Designing a nanobody against elongation factor P

The target is elongation factor P from Acidobacteriota, a protein that helps bacterial ribosomes translate runs of proline. Its sequence here, possibly a single domain, is: MSCRPASFLYNDAHGFHFMDEKSYDQATFSEDAVDADRGYLKEGGSLQVLKYNGNPVSLQLPQYVELAVVSADLGLRGDTAAGVATKQATLETGLSVRVPLFIKEGELVRVNTQTGEVAGRA

The binder is a nanobody of 115 residues, starting from: QVQLQESGGGLVQAGGSLRLSCAASGSTVSTNYVTWYRQAPGKQREWVATMKIDGSTDYASSVEGRFTLSRDNAKNTVYLQMNSLKPEDTAVYYCNLMTERADYWGQGTQVTVSS

Backbone model:
Amino acid sequence: MSCRPASFLYNDAHGFHFMDEKSYDQATFSEDAVDADRGYLKEGGSLQVLKYNGNPVSLQLPQYVELAVVSADLGLRGDTAAGVATKQATLETGLSVRVPLFIKEGELVRVNTQTGEVAGRA
Amino acid sequence: QVQLQESGGGLVQAGGSLRLSCAASGSTVSTNYVTWYRQAPGKQREWVATMKIDGSTDYASSVEGRFTLSRDNAKNTVYLQMNSLKPEDTAVYYCNLMTERADYWGQGTQVTVSS
């Protein structure tokens, strides 16, 4: 088993396409192979591709990724009166997360890829 | 209004320890995100660690296992315990309080780790 640094390029009808950062060889993963990781794949984002006998077998996400907010719900203070002032937001990858109320569209947030939770502004 | 004061920085030998404090006034640490950043000369500011509202913590990989966040709500203060310090930990450390309204920053505290 070996890990190779790679970048996510794009997805299309044929799958999710990655490029080895050193050799520039490309690998394609099926939609099923990236399903759980899909929300963390930003175009140009770095990760590791795990290989077995030279063949790509899985992805290994970095622990944190930085993703932009593309839409956010209107946050009402009464919704979180129990002491947590957050709102739902959709990130550039389609991932849905909770963010602090003043976070606006276009801002970058740091997301823990293990928990799916926001770790703060990037 | 909202103010943050960092303290606890200084000169320490490699392998040593320091405890940084971020004391807040005008807002509360227990209802907001508190994040430590650091900036070494000639480098971009980098994220170090975050204390979330529920008290859970996140750490940059370069410090995980060596640095520990804690919070004293009665003193309205977040602490960064820094153990096993390395020369590459040398930087100005900044505390950030992210509230529902805005971010607030302290002026920073210098940490210098000699080899």

The site consists of strands and loops around target residues Y64, A81 to T86, P100 to N112, and E117 to A122. Numbering is sequential along each chain and follows no antibody scheme. All structures and outcomes here are computed rather than measured. Each design is made from, and compared with, the best so far, called the working design.

The first design makes the replacements T50V, D58Y and Y59K in the binder's CDR2 loop. The starting nanobody cannot be placed reliably on the target, so the old contacts are unknown. With these replacements, the predicted hold of the binder on the target loosens. The variant cannot be placed either, leaving no contacts to explain the result, and we keep the starting sequence.

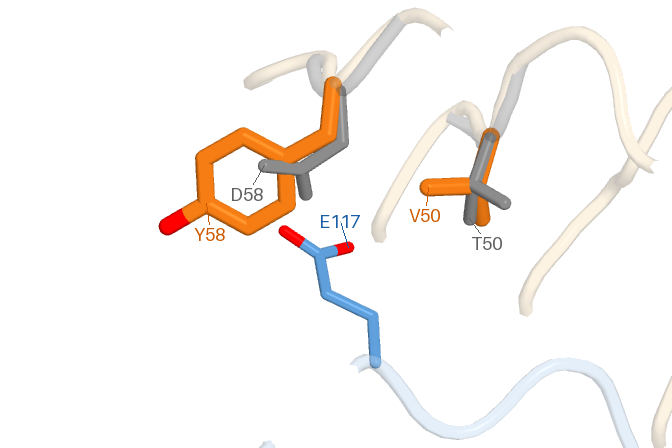
Overlay of D58Y and T50V near target E117, with old side chains gray, new ones orange and target residues blue. Dashes in these pictures mark polar contacts in a single prediction; the text counts only contacts that most of the models share.

Next come I53Y in CDR2 and M98W and T99S in CDR3, again with no known contacts for the old residues. One would expect this variant to bind far more tightly than the working design. Binder Y53 rests on target V84 and T86, while binder W98 lies against target P100, F102, I103, V118, G120 and R121. Binder S99 only grazes target P100 and F102. Large aromatic rings plausibly suit these mostly nonpolar patches, although no single replacement can take the credit. All three enter the working design.

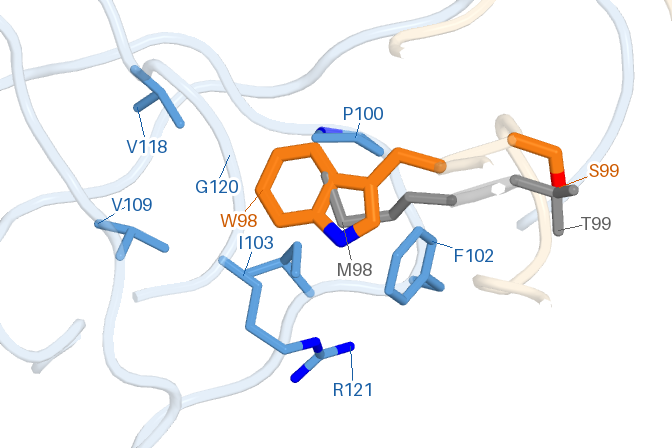
M98W and T99S beside target P100, F102, I103 and R121.

Now consider T35V, Y53M and E100H. Binder T35 brushes target A119, Y53 lies on target V84 and T86, and E100 hydrogen bonds to the target backbone at A85 and, through its own backbone, at F102. Relative to the working design, predicted binding deteriorates sharply. No dependable arrangement emerges. Losing the tyrosine ring or the glutamate's hydrogen bond could be responsible, and the set is dropped.

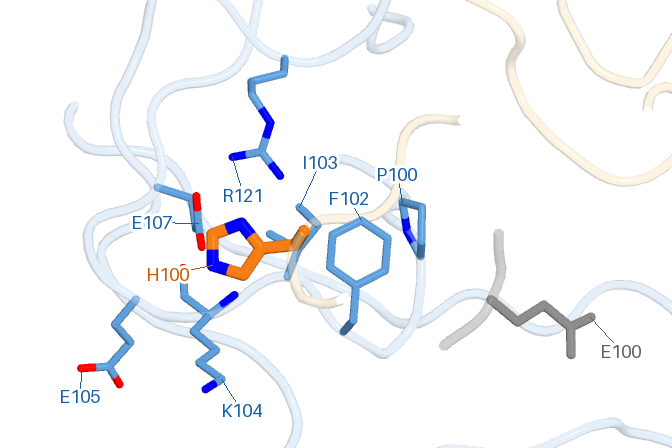
Overlay of E100H near target F102, K104 and E105.

D58F changes a binder aspartate that hydrogen bonds to target Y64 and N112 and sits against target Y64 and A119. The model suggests that D58F leaves affinity higher than before. The new ring contacts target Y64, E117 and A119. Covering this surface while removing a negative charge near target E117 may outweigh the lost hydrogen bonds.

Other contacts adjust too. Binder Y33 reaches target P100, binder Y37 hydrogen bonds to the backbone of target A122, and binder D54 approaches the like-charged target E117. Binder W98 leaves target P100 and V118, and binder E100 loses its bond to target A85. We carry D58F forward.

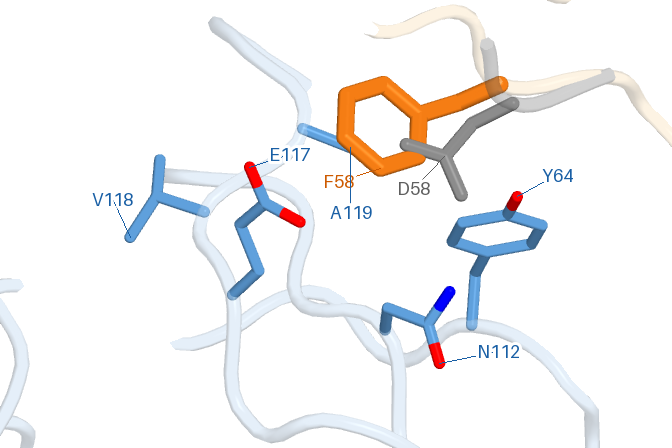
D58F beside target Y64, N112, E117 and A119.

T50I, Y53R and D54R all fall in CDR2. Binder T50 lightly touches target A119 and G120, Y53 now rests on target V84 and P100, and D54 lies near target E117. Relative to the working design, this variant is predicted to bind far worse. It has no reliable placement and is set aside. Reversing the charge at binder position 54 could relieve repulsion, but arginine at 53 seems poorly matched to valine and proline.

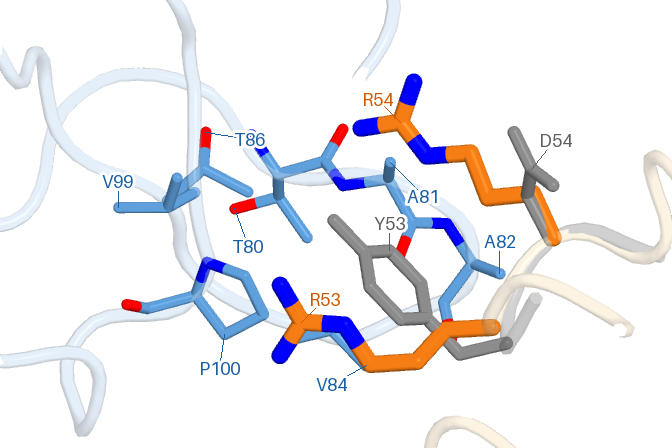
Overlay of Y53R and D54R near target A81, V84 and P100.

Take K52Q, Y53G and D103E. Binder K52 forms a salt bridge with target E117, Y53 covers target V84 and P100, and D103 lies against target R121 in another salt bridge. With these replacements, the modelled hold loosens greatly. The binder shifts, and its Q52 and G53 make no lasting target contact. Binder E103 keeps the bridge and also touches target F102, while the hydrogen bond to target A122 passes from binder Y37 to R45. The lost CDR2 contacts are the likeliest cause, and the working design stands.

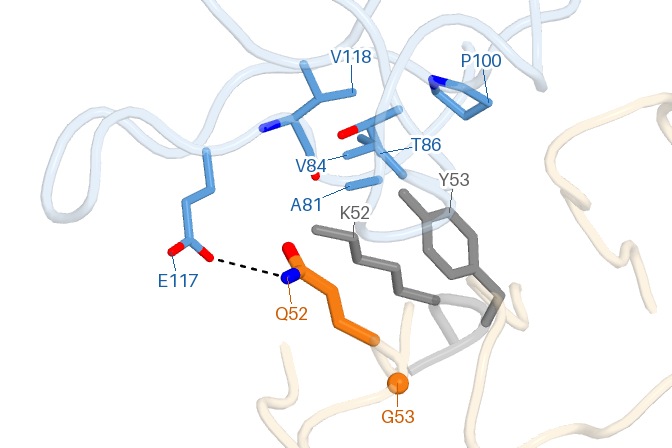
K52Q and Y53G with target V84, P100 and E117.

Another design combines F58S, W98F and D103E. Binder F58 contacts target Y64, E117 and A119; W98 spans target F102, I103, E107, V109, G120 and R121; and D103 pairs with target R121. One would expect this variant to bind far more weakly than the working design. Its position on the target is uncertain. Shrinking two aromatic side chains presumably leaves less surface buried, and we retain none of the changes.

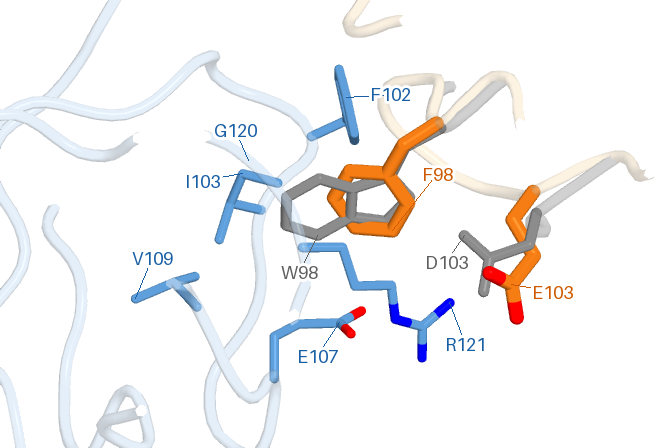
Overlay of W98F and D103E near target F102, I103, V109 and R121.

T31K replaces a CDR1 threonine that leans on target V84. Relative to the working design, computed binding persists about unchanged. The lysine hydrogen bonds to the backbone of target G83, apparently trading one modest contact for another. The working design keeps its threonine.

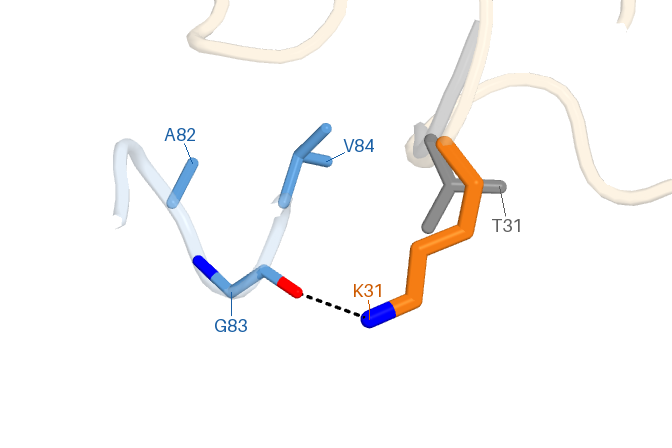
T31K beside target A82, G83 and V84.

Y59V replaces a CDR2 tyrosine that only skims target Q63 and Y64. The model suggests that Y59V leaves affinity roughly where it was. Binder V59 makes a backbone hydrogen bond to target Y64, and binder S61 gains a hydrogen bond to target Q63. The ring seems to contribute little, or the new bonds offset its loss. The working design stays as it is.

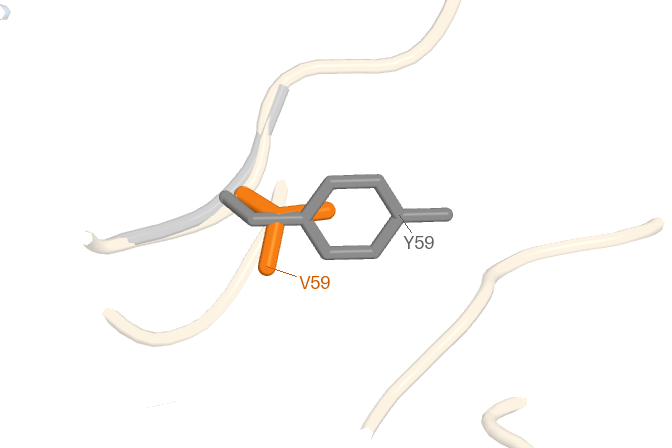
The binder's Y59V replacement in close-up.

Now T31K and Y59V come together with A102G. Binder T31 rests on target V84, Y59 skims target Q63 and Y64, and A102 in CDR3 has no consistent target contact. Relative to the working design, the combination is predicted to bind better. Binder K31 just brushes target A82, G83 and V84, the hydrogen bonds from binder V59 and S61 reappear, and binder G102 still has no regular partner. The contacts do not explain the gain. Glycine may let CDR3 settle more comfortably, or small effects may add up, but A102G is not tested alone. All three join the working design.

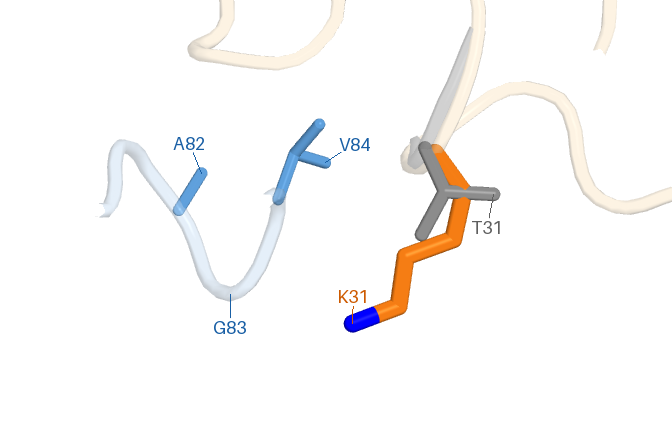
T31K with target A82, G83 and V84.

Consider T50L, Y53G and D54G. Binder T50 now sits against target A119 and hydrogen bonds to its backbone, Y53 covers target A81, V84 and P100, and D54 remains near target E117. With these replacements, the predicted hold loosens markedly. No trustworthy complex results, and we discard the set. Leucine lacks threonine's hydroxyl, glycine has no side chain for packing, and adjacent glycines may make the loop too mobile; any of these could contribute.

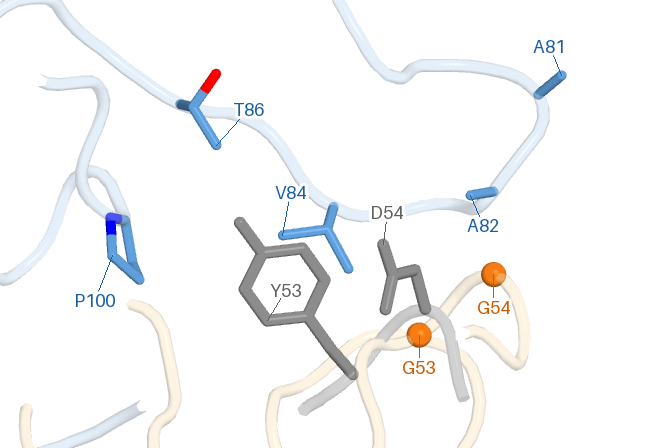
Y53G and D54G near target A81, V84 and P100.

Y33K, Y53F and V59I follow. Binder Y33 in CDR1 lies over target P100, A119 and G120, Y53 covers target A81, V84 and P100, and V59 has its backbone bond to target Y64. One would expect this variant to bind much more weakly than the working design. It cannot be positioned with confidence and is not kept. A charge in place of the ring at binder position 33 may be costly, so we cannot tell whether phenylalanine alone would serve at 53.

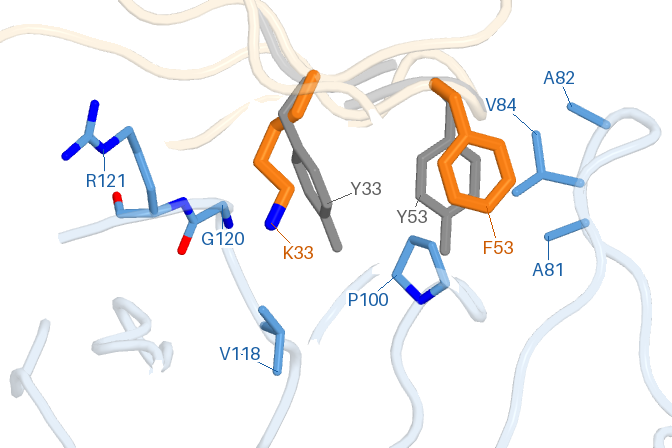
Overlay of Y33K and Y53F near target V84, P100 and G120.

Y33F, F58L and D103S alter the binder's ring over target P100, A119 and G120, its ring against target Y64, E117 and A119, and its salt bridge to target R121. Relative to the working design, modelled binding deteriorates severely. The new contacts cannot be read reliably. A hydroxyl, a ring and a charge disappear together, and any of them might matter. The working design is unchanged.

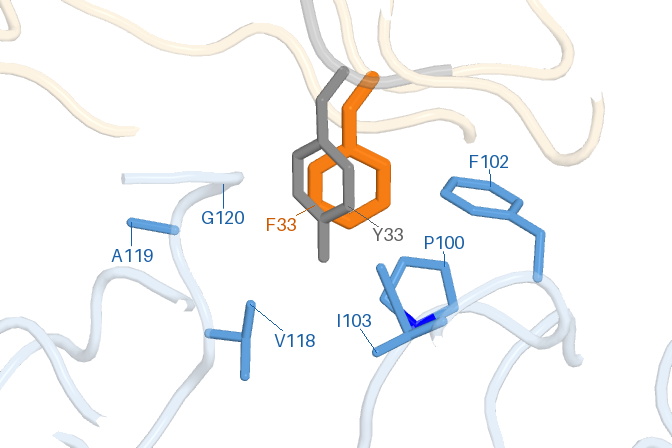
Y33F beside target P100, A119 and G120.

Y53H changes only the binder tyrosine that covers target A81, V84 and P100. The model suggests that Y53H leaves affinity far lower than before. Histidine still touches target V84 and P100 but no longer A81. Binder Y33 and Y37 lose their packing against target A119 and A122 respectively, although binder F58 reaches target N112 and binder D54 moves away from target E117. Here the effect belongs to one position: a smaller, more polar ring appears to fit this nonpolar patch less well and to unsettle other contacts. We keep the tyrosine.

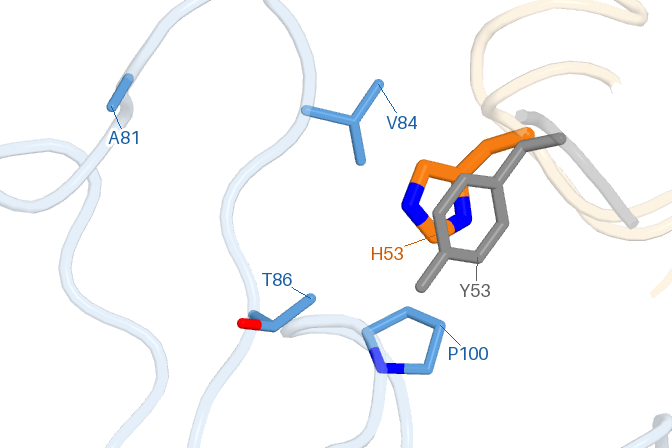
Y53H beside target A81, V84, T86 and P100.

In the design with N32D, Y53S and S99N, the old binder residues N32 and S99 only graze target F102, while Y53 rests on target A81, V84 and P100. Relative to the working design, this variant is expected to bind far worse. It finds no convincing placement and is dropped. A small, polar serine at 53 could account for this, in line with the histidine result, though the other replacements may share the blame.

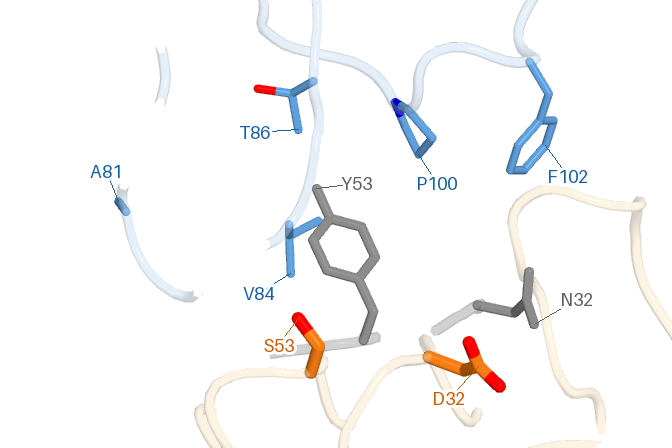
Y53S and N32D near target V84, P100 and F102.

N32M, K52R and Y53V change the binder's light contact with target F102, its salt bridge to target E117, and its packing against target A81, V84 and P100. With these replacements, the computed hold loosens substantially. The bound arrangement is unclear, and we keep none of them. Arginine preserves charge and valine is nonpolar, which suggests that size and shape matter too, although the three effects cannot be separated.

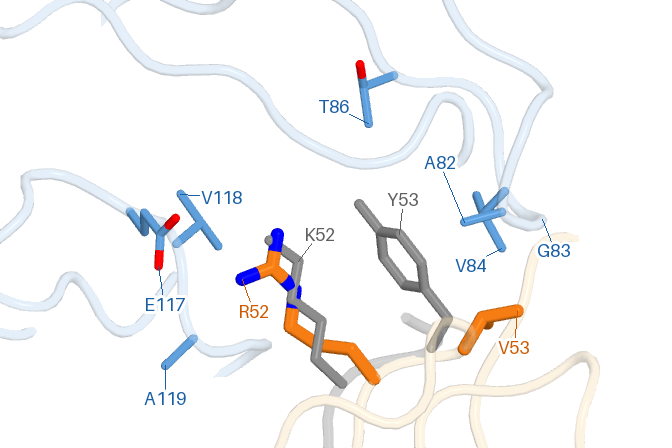
Y53V and K52R near target V84, T86 and E117.

S99L, E100Y and D103F all fall in CDR3, where S99 brushes target F102, E100 lies against it, and D103 pairs with target R121. One would expect this variant to bind far more weakly than the working design. It yields no reliable complex and is not adopted. Phenylalanine cannot form the salt bridge, and the added bulk may crowd the loop.

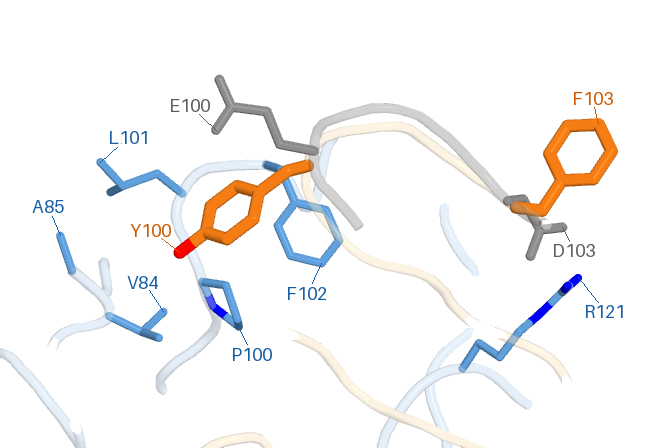
Overlay of D103F and E100Y near target P100, F102 and R121.

The best design overall carries T31K, I53Y, D58F, Y59V, M98W, T99S and A102G. It has a confidently modelled interface and is predicted to bind far better than the start. Its sequence is: QVQLQESGGGLVQAGGSLRLSCAASGSTVSKNYVTWYRQAPGKQREWVATMKYDGSTFVASSVEGRFTLSRDNAKNTVYLQMNSLKPEDTAVYYCNLWSERGDYWGQGTQVTVSS

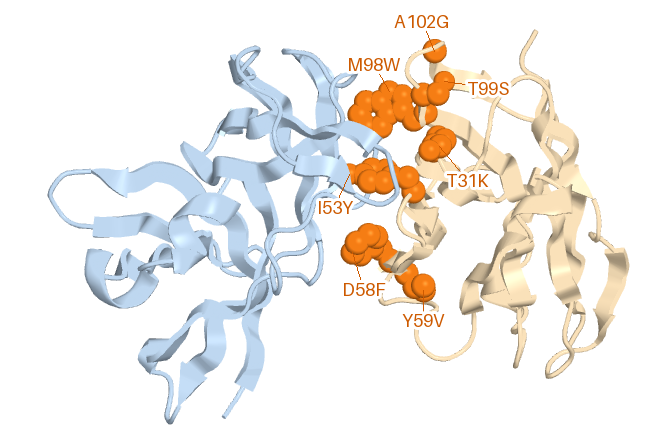
The whole final complex, with the target pale blue, the binder pale orange and side chains that differ from the start as orange spheres.

The predictions favor a binder with aromatic side chains on three target patches: tyrosine at 53 against target A81, V84 and P100, phenylalanine at 58 against target Y64, E117 and A119, and tryptophan at 98 against the surface around target F102, I103 and V109. Single replacements support positions 53 and 58, whereas the case for 98 rests on its contacts and on combined changes.

Around these rings, the favored binder keeps Y33 over target P100, A119 and G120, with framework Y37 against target R121 and A122 and framework W47 against target Y64 and R110. Binder T50 offers a hydrogen bond to the target backbone at A119, and binder K52 and D103 supply opposite charges for target E117 and R121. Binder positions 31 and 59 tolerate the replacements tried singly. The predictions argue most directly against giving up the tyrosine at 53 and, from combined changes only, against shrinking the other rings, removing the salt bridges or loading CDR3 with further bulky nonpolar side chains.